# A nanobody against an Okeania IPT/TIG domain protein

The target is an IPT/TIG domain-containing protein from an unclassified Okeania, possibly a single domain of it.

Target sequence: MMIKYQNKCILSVKKADNLMNVYLNADSGEANGTLFGYSTNGLGAAPPNATVDLVPALQGVGGSGKLSIIGANFSGGGSMEVEIVTDGTSHQVVNENLGVFTSKMWSVDIQKN

Starting nanobody: QVQLVESGGGLVQAGGSLTLSCVASGRTDSVTSYGWFRQAPGKEREFVAAIIVISGSTNYADSVKGRFTISRDDAKNTVYLQMNSLKPEETAVYYCAALIVKLPPARLIEKVYWGQGTQVTVSS

Numbering runs sequentially along each chain, without an antibody scheme. All structures and binding outcomes here are computed predictions, not experimental measurements.

The starting design gathers around two target aromatics, F74 in a loop and F101 in a strand. Binder S33 and L99 contact both, with T32, I52 and V101 adding to the cover on F74, and F37, A97 and V112 to that on F101. CDR2 meets the target loops at N41, G42 and S75, while CDR3 reaches across the strands to target L19, Y23, I70 and S103.

Each mutant is compared with the reference, the best design so far.

## 1. S33T+L103D

After S33T+L103D, the binder is predicted to bind far more loosely. Its S33, in CDR1, hydrogen-bonds to the backbone of target F74, and its L103, in CDR3, rests against target L19. Threonine may crowd the first site, and aspartate puts charge beside a hydrophobic partner. The mutant cannot be placed reliably, and either substitution could be responsible.

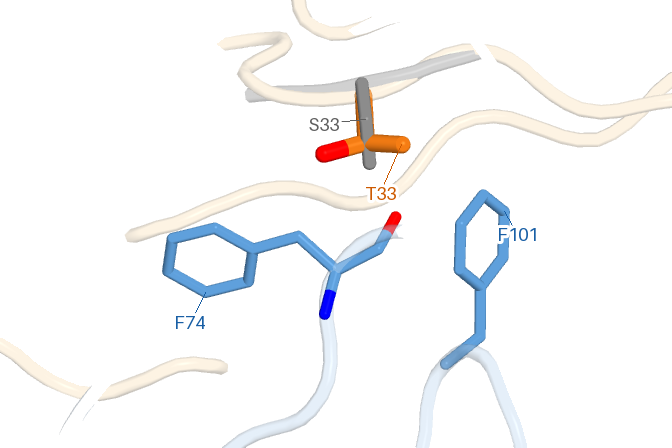
S33T laid onto the reference pose, with the old side chain gray, the new one orange and target F74 and F101 blue. Here and below, any dashes link polar atoms that lie close in one sampled model; the text goes by what most predictions agree on, which may be fewer bonds.

## 2. S33Y+P104T

S33Y+P104T greatly diminishes predicted binding, and the pose becomes uncertain. Tyrosine may be too large for serine's place against target F74 and F101. Binder P104 only grazes target Y23, but losing proline could also loosen CDR3.

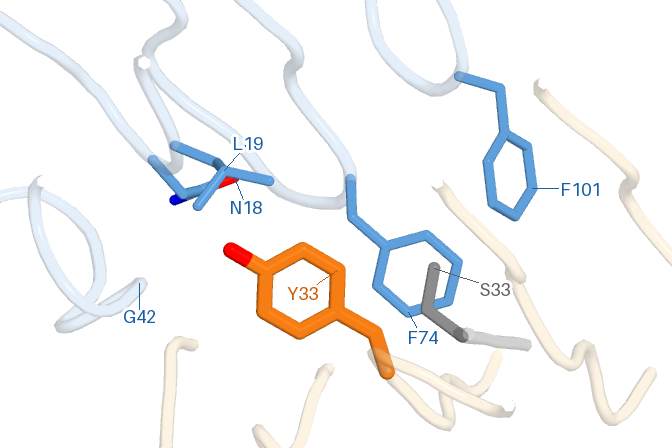
S33Y with target N18, L19, G42, F74 and F101.

## 3. T32N+S33A

With T32N+S33A, the modelled complex seems more loosely bound, with no dependable pose. Both CDR1 positions contact target F74 in the reference. Alanine removes serine's hydroxyl, a plausible cost if that group makes the backbone hydrogen bond, though neither substitution is isolated.

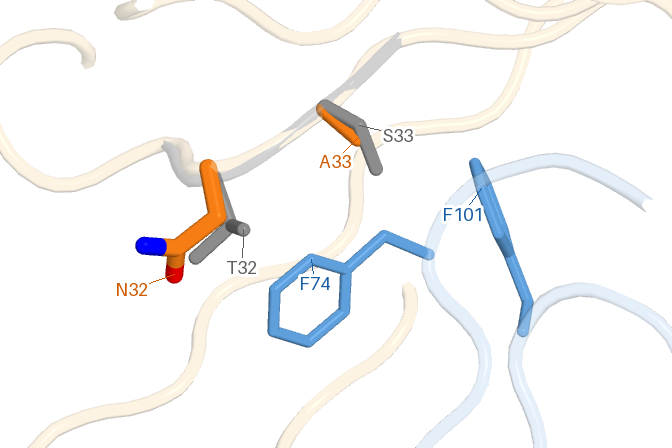
S33A and T32N laid onto the reference pose near target F74 and F101.

## 4. Y34A+V112A

Relative to the reference, Y34A+V112A makes the predicted interaction much weaker. Binder Y34 in CDR1 brushes target F101, and V112 in CDR3 sits against it. New contacts cannot be trusted, but two alanines may strip away too much support around the ring.

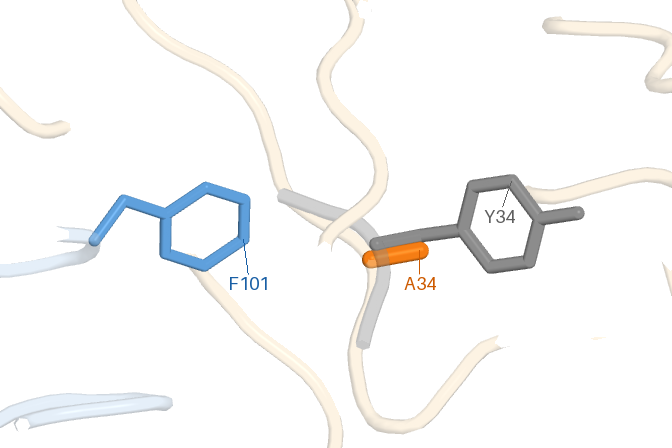
Y34A beside target F101.

## 5. Y34T+V112F

Y34T+V112F is predicted to be strongly unfavorable for binding and yields no convincing arrangement. Phenylalanine may overfill the binder valine's space beside target F101, while threonine may fill tyrosine's place poorly.

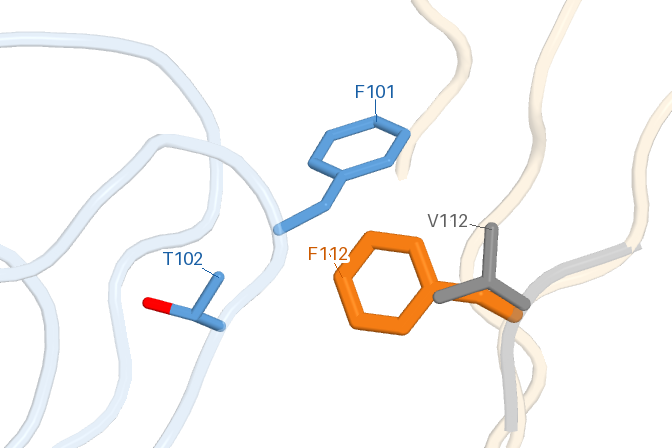
V112F laid onto the reference pose near target F101 and T102.

## 6. Y34L+L103I

With Y34L+L103I in place, the binder is expected to bind about the same. Its L34 skims target F101 as tyrosine did, and its I103 keeps target L19 while adding N21. Binder I54 also gains contact with target N41. Both replacements are hydrophobic, which may explain their tolerance. The starting design remains the reference.

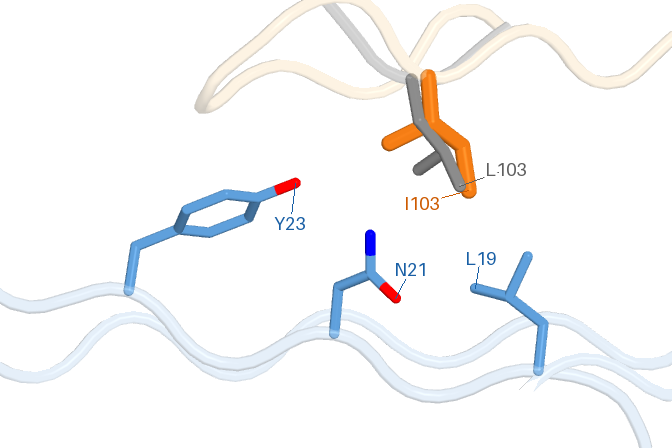
L103I with target L19, N21 and Y23.

## 7. S33G+P104R

After S33G+P104R, binding is predicted to be much looser, and the placement is unreliable. Glycine removes the binder side chain that meets target F74 and F101, while arginine replaces a rigid proline near target Y23. Four different S33 replacements have now fared poorly, which points toward serine, although each came with a second substitution.

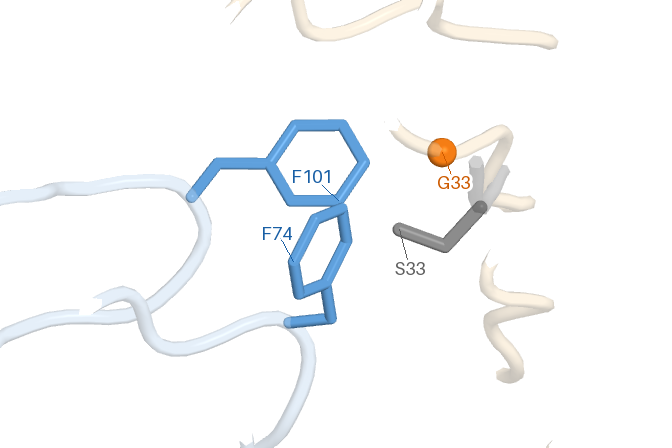
S33G near target F74 and F101.

## 8. V112W

V112W sharply diminishes computed binding and leaves the pose unresolved. This time the substitution stands alone, so the loss belongs to binder position 112. The space where valine meets target F101 probably cannot hold an indole ring.

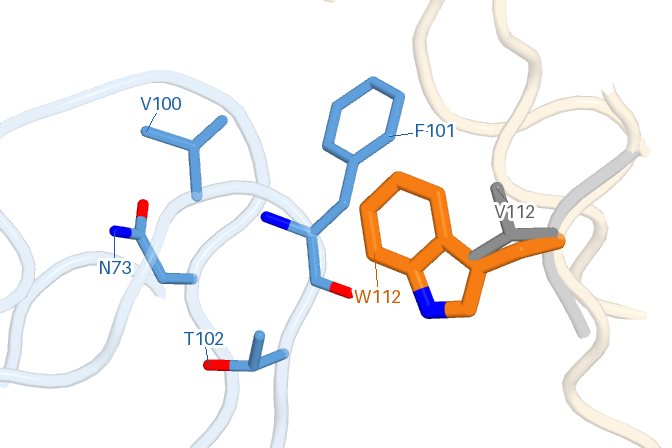
V112W laid onto the reference pose with target N73, V100, F101 and T102.

## 9. L99R

With L99R, the predicted complex seems far more loosely bound. Binder L99, in CDR3, contacts both target F74 and F101. Arginine gives no trustworthy pose, presumably because burying a charge against these rings is costly.

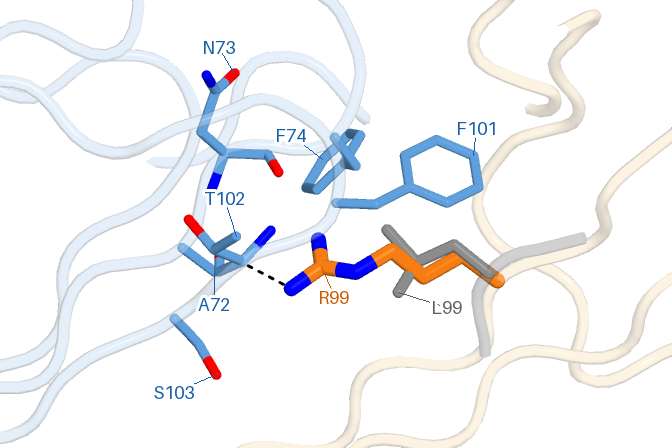
L99R with target F74, F101 and neighboring residues.

## 10. Y34R+A97W

Y34R+A97W makes the modelled interaction much weaker than the reference's, with no settled placement. Binder A97 lies against target F101, and Y34 is at its edge. The new bulk, the new charge or both could disrupt this patch.

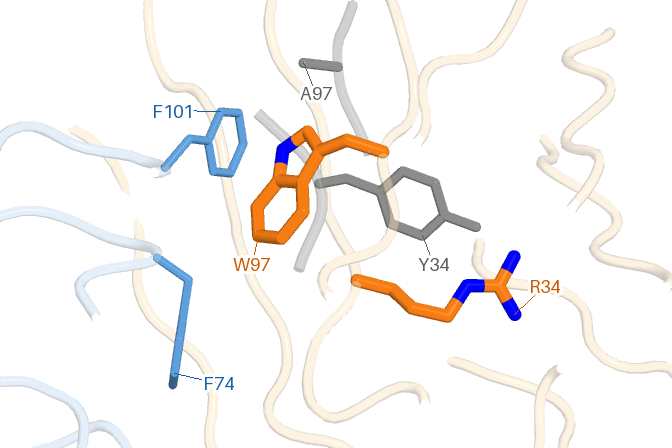
A97W and Y34R near target F74 and F101.

## 11. I52T+L103I

I52T+L103I is unfavorable for predicted binding. In CDR2, isoleucine contacts target F74 and S75, but threonine keeps only F74. Binder I103 now only grazes target L19, and a new hydrogen bond from binder N59 to the target S75 backbone does not compensate. Since L103I was tolerated in mutant 6, the smaller, more polar T52 is the likelier cause.

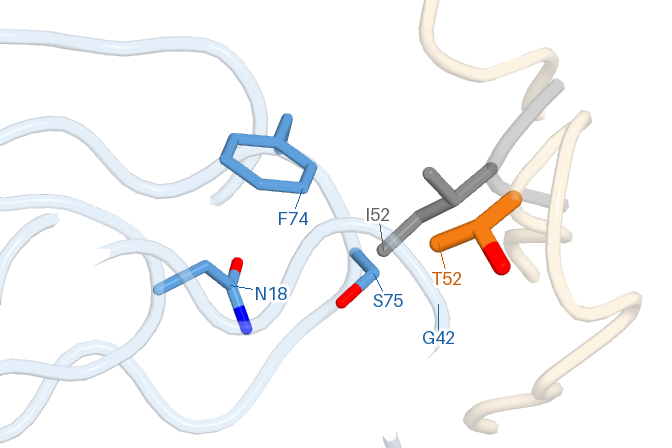
I52T with target N18, G42, F74 and S75.

## 12. L99F+A106G

With L99F+A106G, the binder is predicted to bind better. Its F99 keeps target F74 and F101 and adds T102, which binder E110 no longer rests against. Binder G106 only brushes target Y23 and A31, whereas alanine sat against Y23. Binder N59 gains a hydrogen bond to the target S75 backbone.

An aromatic ring plausibly fills this hydrophobic site better than leucine, though glycine may contribute by freeing the loop. This mutant becomes the reference.

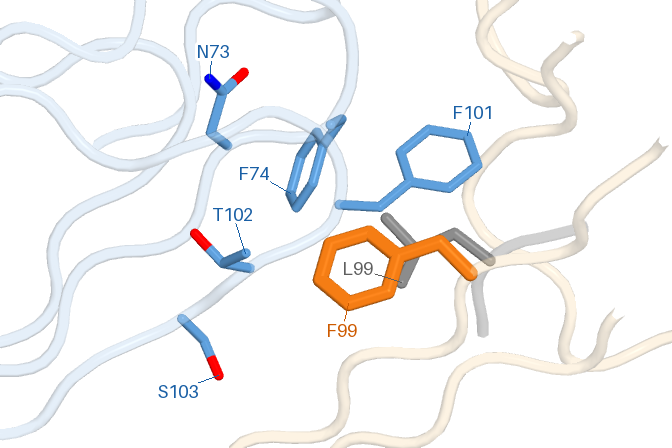
L99F with target N73, F74, F101, T102 and S103.

## 13. T32N+P105R

After T32N+P105R, the binder is predicted to bind more tightly. Its N32 contacts target F74 as threonine did, and R105 in CDR3 grazes target Y23, where proline had no steady contact. Binder F37 loses target V100. These contacts do not explain the gain, but tolerance of N32 strengthens the case against S33A in mutant 3. Both substitutions join the reference.

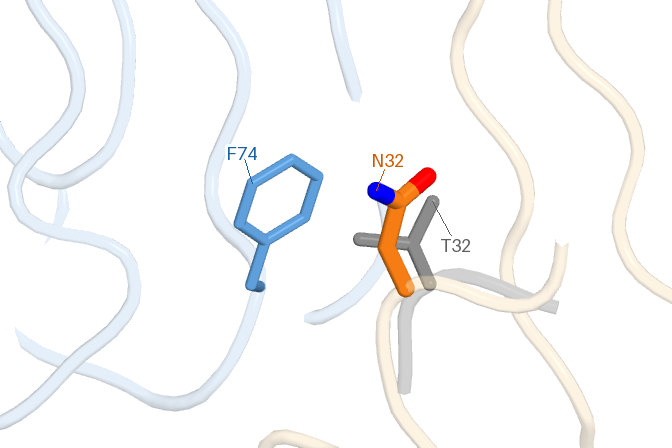
T32N beside target F74.

## 14. V112I

V112I leaves predicted binding essentially unaffected. Isoleucine touches target F101 more lightly than valine does, while binder S57 gains a hydrogen bond to the target G42 backbone. A modest aliphatic side chain apparently suffices here, and the reference keeps valine.

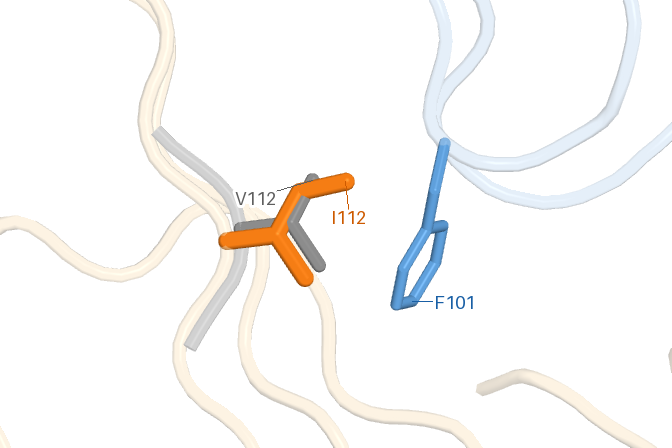
V112I beside target F101.

## 15. Y34D+G35V

With Y34D+G35V, the modelled complex seems much more loosely bound, and its geometry is doubtful. Both CDR1 positions lie at the edge of target F101 in the reference. Aspartate brings charge near the ring, and valine adds bulk where glycine may leave necessary room.

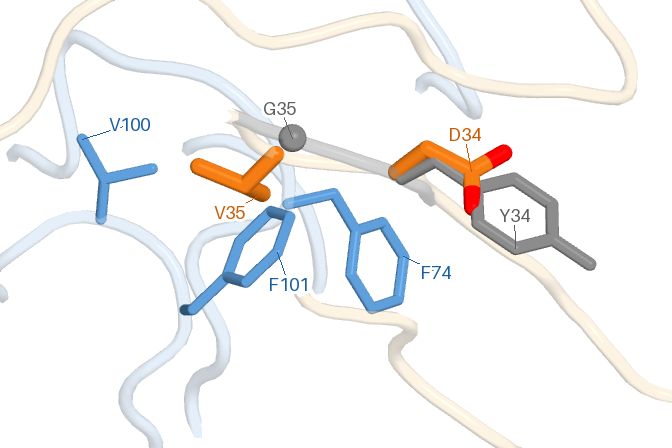
G35V and Y34D laid onto the reference pose near target F74, V100 and F101.

## 16. E110D

Relative to the reference, E110D makes the predicted interaction stronger. The binder's CDR3 glutamate hydrogen-bonds to both the backbone and the side chain of target S103, whereas aspartate keeps only the side-chain bond. Losing a bond does not explain a gain, but the shorter acid may fit with less strain. E110D is carried forward.

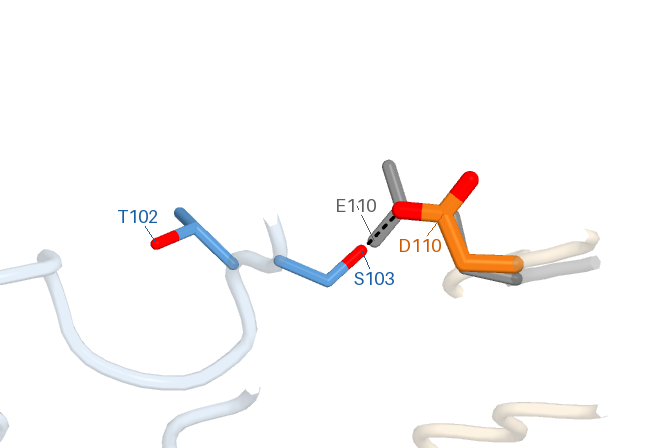
E110D with target T102 and S103.

## 17. I52S+S55Y

I52S+S55Y is predicted to be unfavorable for binding. In CDR2, I52 contacts target N41, F74 and S75, but serine merely brushes S75. Binder Y55 trades serine's hydrogen bond to the target N41 backbone for one to S39, and lies along target S39, T40 and N41. Binder N59 gains a bond to the target G76 backbone, while binder A50 loses target F101.

As in mutant 11, the new polar contacts may not repay the lost hydrophobic bulk at position 52. The reference is unchanged.

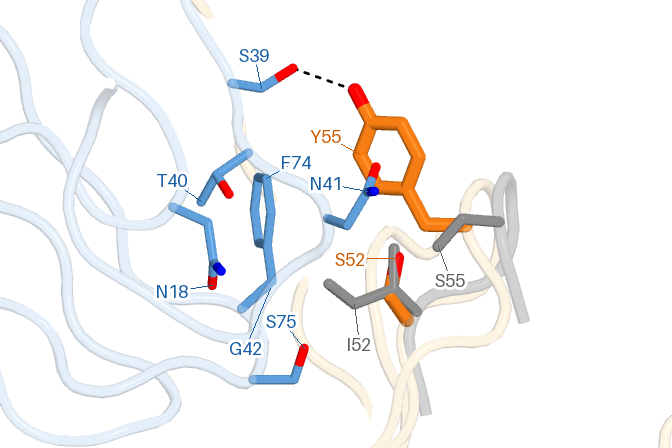
S55Y and I52S with target N18, S39, T40, N41, G42, F74 and S75.

## The resulting design

The best design is mutant 16, which carries T32N+L99F+P105R+A106G+E110D. It is predicted to bind far better than the start, with a confidently modelled interface.

Final sequence: QVQLVESGGGLVQAGGSLTLSCVASGRTDSVNSYGWFRQAPGKEREFVAAIIVISGSTNYADSVKGRFTISRDDAKNTVYLQMNSLKPEETAVYYCAAFIVKLPRGRLIDKVYWGQGTQVTVSS

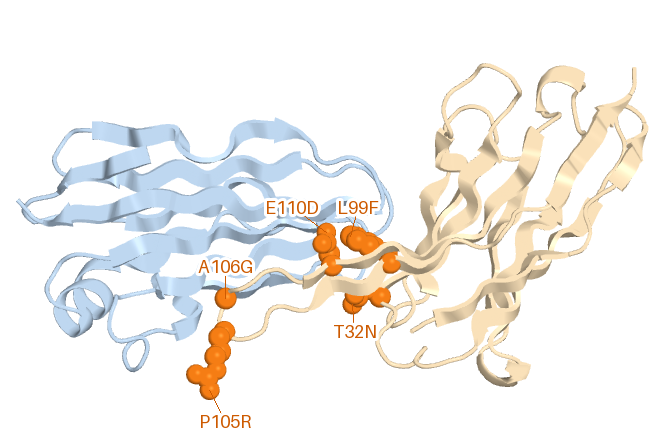
The final complex, with the target pale blue, the binder pale orange and side chains that differ from the start as orange spheres.

## What this target wants

The predictions favor close, uncharged cover of target F74 and F101. On the binder, that means a hydrophobic residue at 99, with phenylalanine in the best design, isoleucine at 52, and valine or isoleucine at 112. They also favor keeping S33, with its hydrogen bond to the target F74 backbone, and the small G35 and A97, although these positions were only changed in pairs.

Around this core, binder S55, S57 and N59 hydrogen-bond to the backbone of target N41, G42 and S75. The predictions prefer aspartate to glutamate at binder 110, facing target S103. Binder 103 accepts leucine or isoleucine against the target strands, and 34 accepts tyrosine or leucine.

The predictions argue most clearly against arginine at binder 99 and tryptophan at 112. Paired substitutions also suggest avoiding small polar residues at 52, small or charged residues at 34, and charge at 103.